# Redesigning a minibinder for a bacterial M23 peptidase domain protein

The target is a bacterial peptidase M23 domain-containing protein.

Target sequence: MSEQKPETLEFPPLEKSINHYEMPFPRDTQVTNIEKDGPAHIGPFRGAIDYIMALGTSVVAPLDGVISDVYDRHEKYGPTDEFVNDANYITIAHANGEFSQVVHLAKDSSKVKKGDKVKAGQKIAITGNSGWMTEPHLHFFVFTLDNIREGFIGLEPQFKQETPRTNILTKLHLKKL

Starting binder: MTREERLAQGFRELYRKMKEYYKERGKPIPPPSSLIFYVFEAVENPSEETYDKAFERYLEMEE

Co-folded model of the target and the binder:
Amino acid sequence: MSEQKPETLEFPPLEKSINHYEMPFPRDTQVTNIEKDGPAHIGPFRGAIDYIMALGTSVVAPLDGVISDVYDRHEKYGPTDEFVNDANYITIAHANGEFSQVVHLAKDSSKVKKGDKVKAGQKIAITGNSGWMTEPHLHFFVFTLDNIREGFIGLEPQFKQETPRTNILTKLHLKKL
Amino acid sequence: MTREERLAQGFRELYRKMKEYYKERGKPIPPPSSLIFYVFEAVENPSEETYDKAFERYLEMEE
Repeated sequence: MSEQKPETLEFPPLEKSINHYEMPFPRDTQVTNIEKDGPAHIGPFRGAIDYIMALGTSVVAPLDGVISDVYDRHEKYGPTDEFVNDANYITIAHANGEFSQVVHLAKDSSKVKKGDKVKAGQKIAITGNSGWMTEPHLHFFVFTLDNIREGFIGLEPQFKQETPRTNILTKLHLKKL
Repeated sequence: MTREERLAQGFRELYRKMKEYYKERGKPIPPPSSLIFYVFEAVENPSEETYDKAFERYLEMEE
């Protein structure tokens, strides 16, 4: 159809989610940094958020939904992309055609299975060493499916709660060039 | 192609393979969100061969 697509490298502006999510971890969780601009947060993965936190941290459903996918049996991890498919994860289908995904879960830690209904705040797993990781963190990604391009489109999550208590680090991170 | 474009293309190719695989076997097609991480298998060298290998890895993990 159009020959203009190969000429542009930029994706459209990141759209905000329709749903308003809770944080995918308990309110008292210590988050030491938030990273939004990592090398894996590009293109269709824009909007993904890495929350730097201790291993074994509780992971909760950020909104009511239905578990669409679970894999928690991987046990390998490492700092290079050879480990990218060793990540444990849970994906949840939500209202308005949105999905959320939590990544880098501990082996065998899922408390849910595909098809389960979950409520916001329900514990579903814990963080652990799985997949492509340079430090302990929770990868959180909200997306929708793009029926026209047969792909997924990351969204900027809107939250019911304010950002975790890392305001100083978050401001420093956002000011980096 | 940029890395971003290769990631998007990889997802479309893996989703096409998933639809064909399950349709051919008369099974419901799983949520395509399960393919998200397998796009990285082919991102550096996108080709039918690397897409096939990425999809084979997905099948080995079984969804």

Every structure and every effect on binding described here is a computer prediction, not a measurement.

## Trial 1: A8V

Predicted binding to the target after A8V is, tentatively, unchanged. Ala8, in the binder's first helix, only grazes the target's Pro44. Valine adds hydrophobic bulk, but this variant cannot be placed reliably on the target, so where that bulk goes is unclear. Alanine stays.

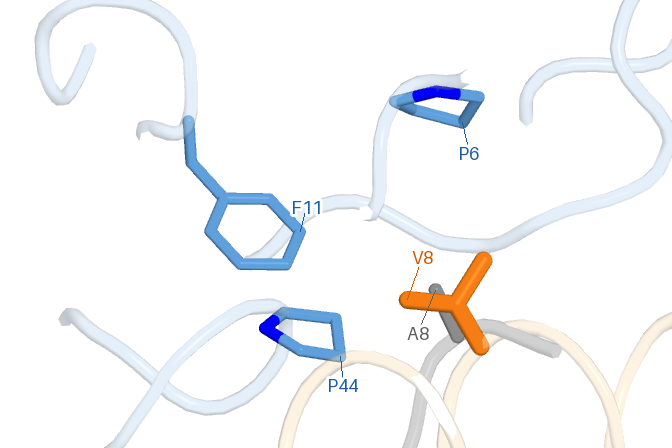
A8V near the target's Pro6, Phe11 and Pro44, with the old side chain in gray, the new one in orange and target residues in blue. The close-ups each come from a single predicted structure, whose polar contacts are dashed; the discussion ignores those that don't recur across predictions.

## Trial 2: S34G

If the binder acquires S34G, the complex is predicted to be more stable. Serine and glycine at this second-helix position both just brush the target's Asp69 and Tyr89, so the contacts do not explain the gain. Losing the side chain may let the helix settle more comfortably. S34G is carried forward.

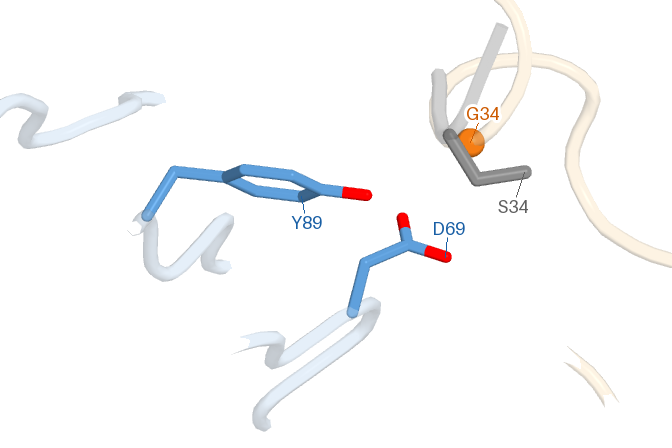
S34G beside the target's Asp69 and Tyr89.

## Trial 3: E5K

With E5K, predicted binding holds steady against the best design so far. Glu5, in the first helix, makes only glancing contact with the target's Glu10 and Phe11, as does lysine. A positive charge could attract Glu10, but the contact seems too loose to matter. Glutamate stays.

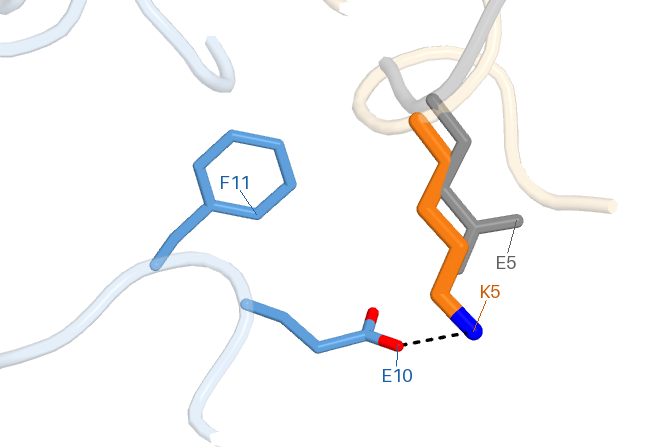
E5K near the target's Glu10 and Phe11.

## Trial 4: P32D

After P32D, predicted binding is tentatively reduced. Pro32, in the second helix, rests against the target's Leu145, and the aspartate variant has no reliable bound arrangement. Proline's nonpolar ring probably suits a leucine neighbor better than a carboxylate, which prefers water. Proline is retained.

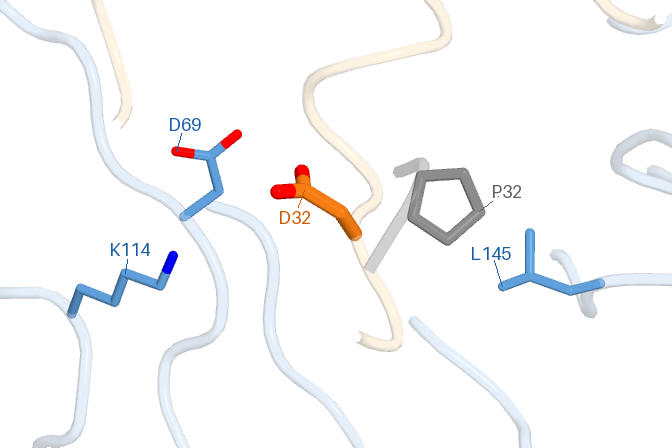
P32D with the target's Asp69, Lys114 and Leu145.

## Trial 5: M61I

Given M61I, the complex is expected to be as stable as before. Met61, in the third helix, lies against the target's Tyr71 and His74, and isoleucine keeps both contacts. These rings appear equally content with a flexible or a branched hydrophobic partner. The substitution is not adopted.

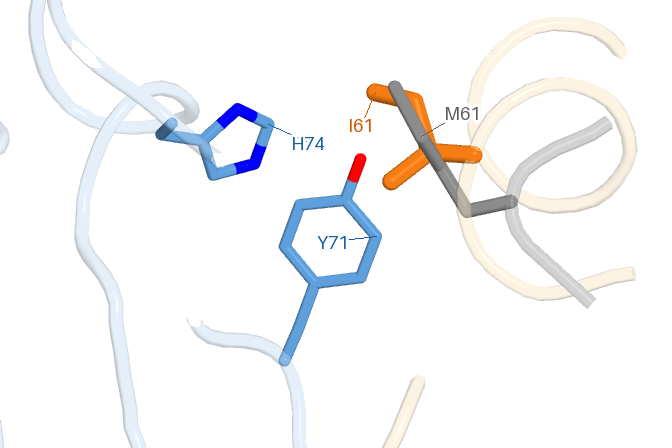
M61I beside the target's Tyr71 and His74.

## Trial 6: F40M

With F40M, predicted binding deteriorates sharply. Phe40, in the second helix, sits against the target's Phe45 and Val84. With methionine, the model is unsure how the binder docks. Methionine is also hydrophobic, but a flexible chain is probably a poor stand-in for a flat, rigid ring on this patch. Phenylalanine stays.

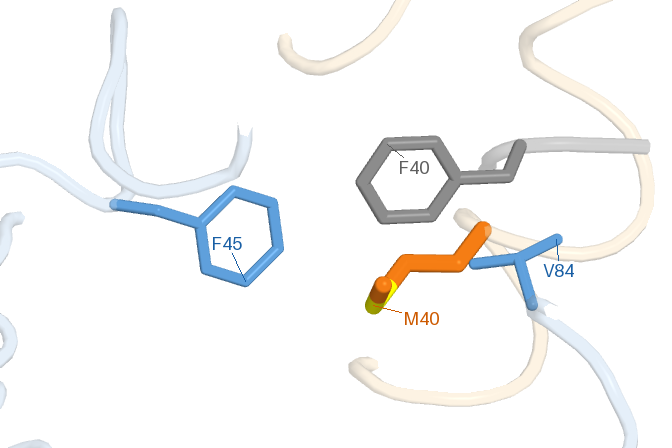
F40M with the target's Phe45 and Val84.

## Trial 7: R12E

Predicted binding after R12E is reduced. Arg12, in the first helix, lies along the target's Arg149 and Glu150, while the glutamate variant yields no dependable complex. Although an acid might pair with Arg149, repulsion from Glu150 and the loss of arginine's long reach plausibly count for more. Arginine is kept.

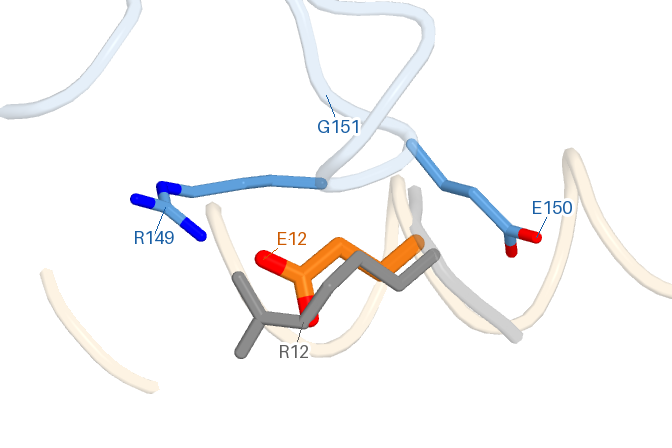
R12E near the target's Arg149, Glu150 and Gly151.

## Trial 8: A8V

If the binder acquires A8V now that it carries Gly34, the complex is predicted to be less stable. Here Ala8 touches the target's Phe11. Valine keeps that contact and adds the target's Pro44, while the binder's Arg12 gains a hydrogen bond to the backbone of the target's Arg149.

These added contacts do not explain the decline. Valine's weaker preference for helices might contribute, though the same substitution was neutral earlier. Alanine stays.

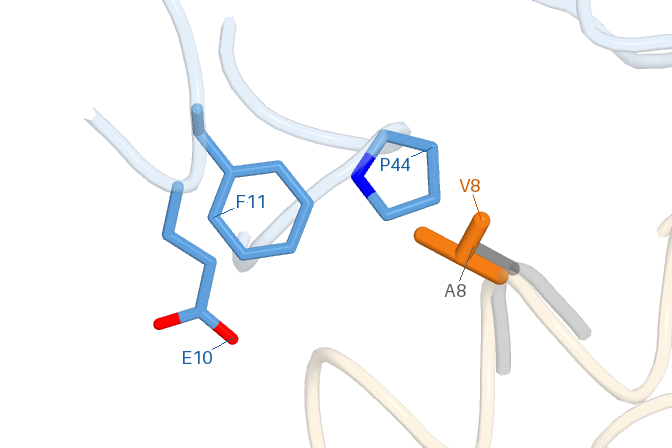
A8V with the target's Glu10, Phe11 and Pro44.

## Trial 9: F37V

With F37V, predicted binding improves greatly over the best design so far. Phe37, in the second helix, presses on the target's Tyr89, Gln101 and Val103, whereas valine reaches only Tyr89. Meanwhile, the binder's Ile36 gains contact with the target's Gln101 and Phe141, and the binder's Tyr38 forms a hydrogen bond to Tyr89. Arg12 on the binder loses touch with the target's Arg149.

The large ring may have been propping the helix away from the surface, so that trimming it lets its neighbors fit better. F37V is carried forward.

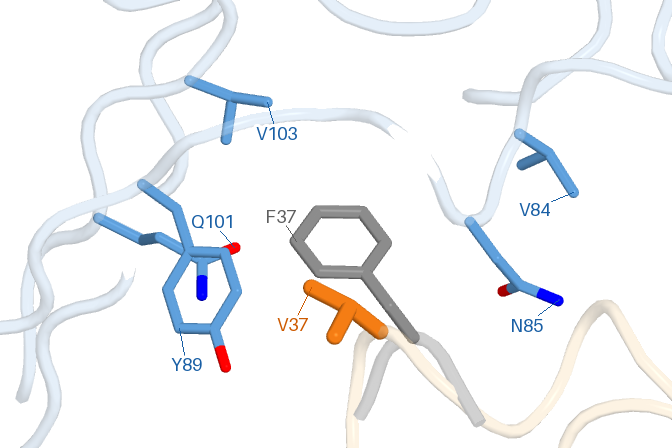
F37V among the target's Val84, Asn85, Tyr89, Gln101 and Val103.

## Trial 10: F40L

After F40L, predicted binding is greatly reduced. The binder's Phe40 now covers the target's Ala40 as well as Phe45 and Val84, and the leucine variant cannot be positioned with confidence. With methionine and leucine both faring badly, this patch appears to need an aromatic ring's size and shape on top of hydrophobicity. Phenylalanine remains.

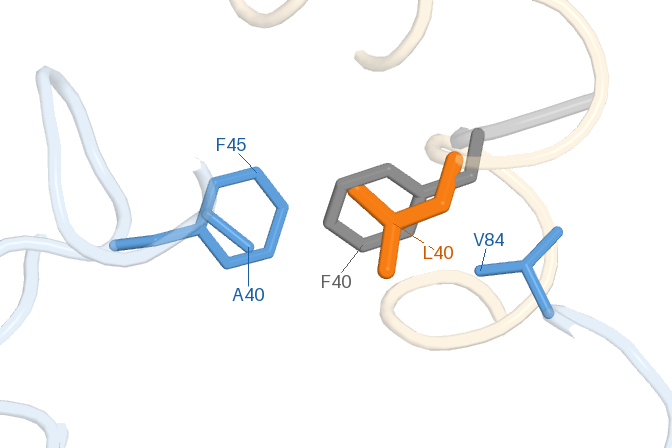
F40L with the target's Ala40, Phe45 and Val84.

## Trial 11: E4Y

Given E4Y, the complex is expected to be far less stable. Glu4, in the first helix, nestles against the target's Phe11, Ile42 and Gly43, and in the starting design it also hydrogen-bonds to the Gly43 backbone. The tyrosine variant's placement is uncertain. A bulky ring may not fit where a slimmer polar side chain does. Glutamate is retained.

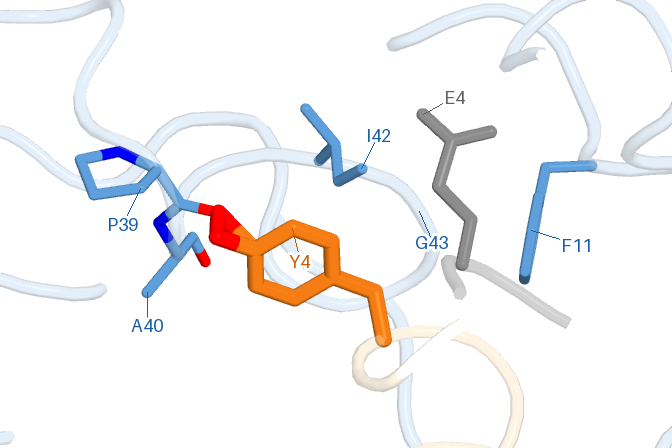
E4Y near the target's Phe11, Pro39, Ala40, Ile42 and Gly43.

## Trial 12: A42V

With A42V, predicted binding holds steady. Neither alanine nor valine at this second-helix position makes lasting contact with the target. Nearby, the binder's Glu41 gains packing against the target's Asn85, and the binder's Tyr38 loses its hydrogen bond to the target's Tyr89. These shifts may cancel out or simply matter little. Alanine stays.

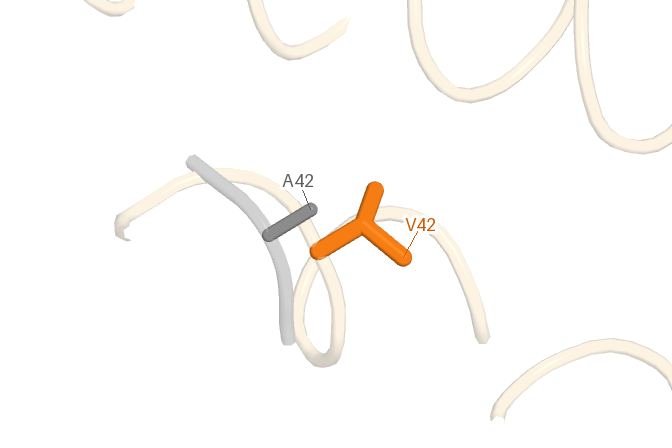
A42V, with no target residue close enough to be drawn.

## Trial 13: F11H

Predicted binding after F11H is much weaker. The binder's Phe11, in the first helix, lies across the target's Glu150, Gly151 and Phe152, and histidine leaves the docking unresolved. Glycine's lack of a side chain offers a flat surface, which together with Phe152 probably favors a nonpolar ring over a smaller, polar one. Phenylalanine is kept.

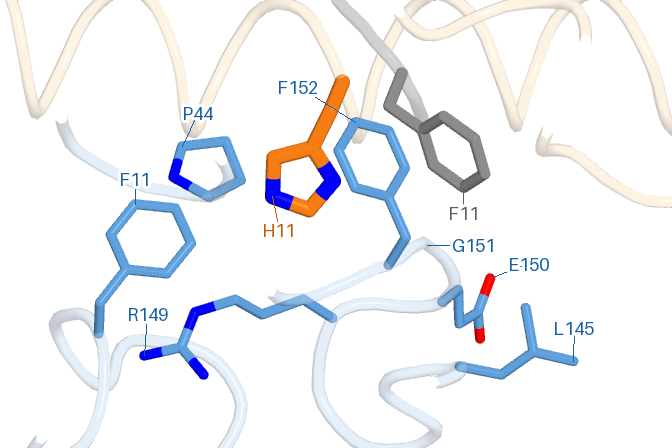
F11H at the binder's position 11, with the target's Phe11, Pro44, Leu145, Arg149, Glu150, Gly151 and Phe152.

## Trial 14: E41I

If the binder acquires E41I, the complex is predicted to be about as stable as before. Glu41, in the second helix, hydrogen-bonds to the target's Asn85, and isoleucine leans against that residue instead. The bond appears replaceable, perhaps because water competes for both partners. Glutamate stays.

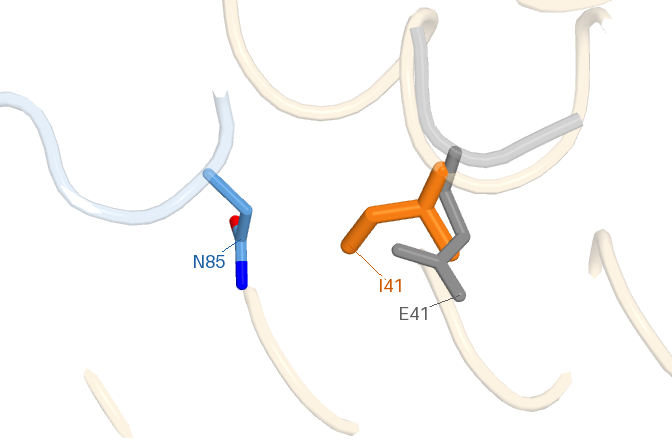
E41I beside the target's Asn85.

## Trial 15: Y38H

With Y38H, predicted binding improves over the best design so far. Tyr38, in the second helix, hydrogen-bonds to the target's Tyr89, while histidine has no persistent target contact. Elsewhere, the binder's Met61 gains contact with Tyr89, and the binder's Ile36 loses contact with the target's Gln101.

The smaller ring may leave room for the third helix to approach Tyr89, although the contacts do not settle the cause. Y38H is carried forward.

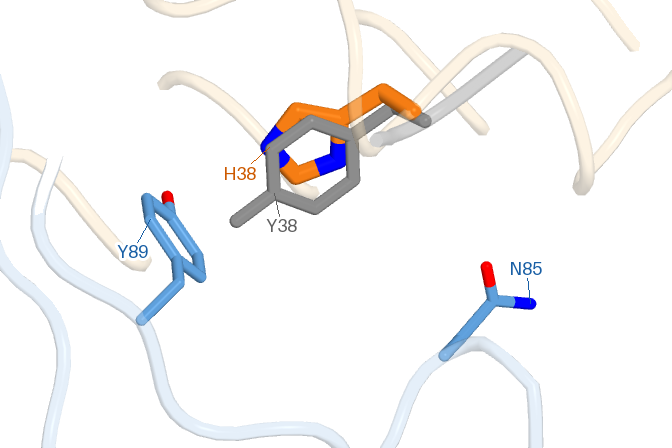
Y38H near the target's Asn85 and Tyr89.

## Trial 16: K19M

After K19M, predicted binding is tentatively reduced. Lys19, in the first helix, forms a salt bridge with the target's Glu150, which methionine only skims. The two side chains have similar reach, so the missing positive charge is the likely cause. Lysine is retained.

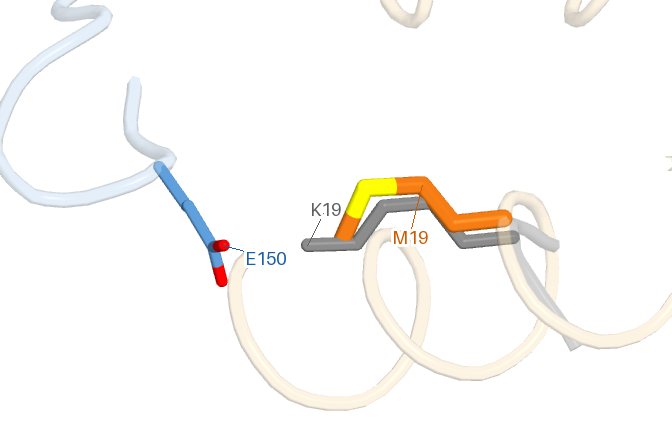
K19M beside the target's Glu150.

## Trial 17: E5V

Given E5V, the complex is expected to be as stable as before. The binder's Glu5 now sits near the target's Glu10, a like charge. Valine removes that pairing and touches the target's Glu7 instead. Since neither removing nor reversing the charge helps, any repulsion is probably minor. Glutamate stays.

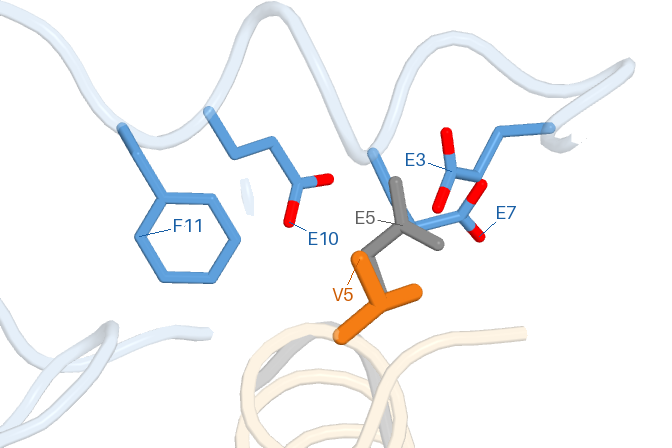
E5V near the target's Glu3, Glu7, Glu10 and Phe11.

## Trial 18: I36V

With I36V, predicted binding holds steady. Ile36, in the second helix, fits against the target's Phe141, Phe143 and Phe152. The shorter valine keeps the last two and trades Phe141 for the target's Phe45. This aromatic cluster seems to accept either branched hydrophobic side chain. Isoleucine stays.

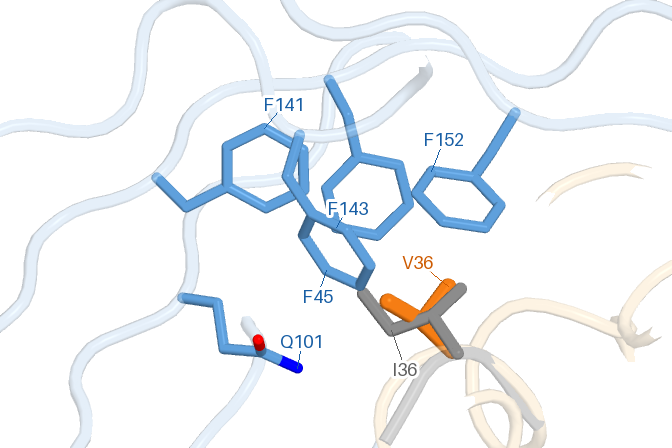
I36V among the target's Phe45, Gln101, Phe141, Phe143 and Phe152.

## The best design overall

The best design combines S34G, F37V and Y38H, each a move to a smaller residue in the second helix. It is predicted to bind far better than the starting binder, with a confidently modelled interface.

Final binder: MTREERLAQGFRELYRKMKEYYKERGKPIPPPSGLIVHVFEAVENPSEETYDKAFERYLEMEE

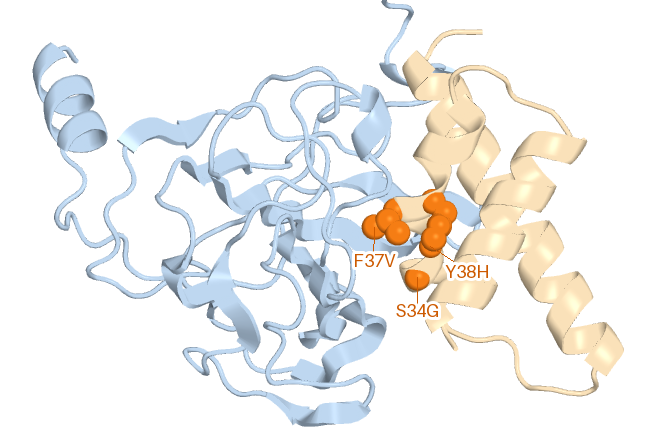
The whole final complex, with the target in pale blue, the binder in pale orange and the side chains that differ from the start as orange spheres.

## What this target wants from a binder

The predictions favor phenylalanine at binder positions 11 and 40, the first lying over the target's Glu150, Gly151 and Phe152, the second against its Phe45 and Val84. Binder position 36 takes isoleucine or valine against the target's cluster of phenylalanines, and Pro32 supplies a nonpolar partner for the target's Leu145.

Near the target's Asp69 and Tyr89, the predictions favor less bulk, with Gly34, Val37 and His38 on the binder. In the final model, the binder's Ser33 and the backbone of its Gly34 both hydrogen-bond to Asp69.

In the binder's first helix, the preferred residues are Glu4 against the target's Ile42 and Gly43, a small Ala8, and positive charges at 12 and 19. In the final model, Arg12 forms a salt bridge with the target's Glu10, and Lys19 with its Glu150. Binder positions 5, 41, 42 and 61 tolerate the substitutions tried.

The predictions argue against non-aromatic replacements at binder position 40, a polar ring at 11, a bulky ring at 4 or 37, an acid at 12 or 32, and losing the charge at 19.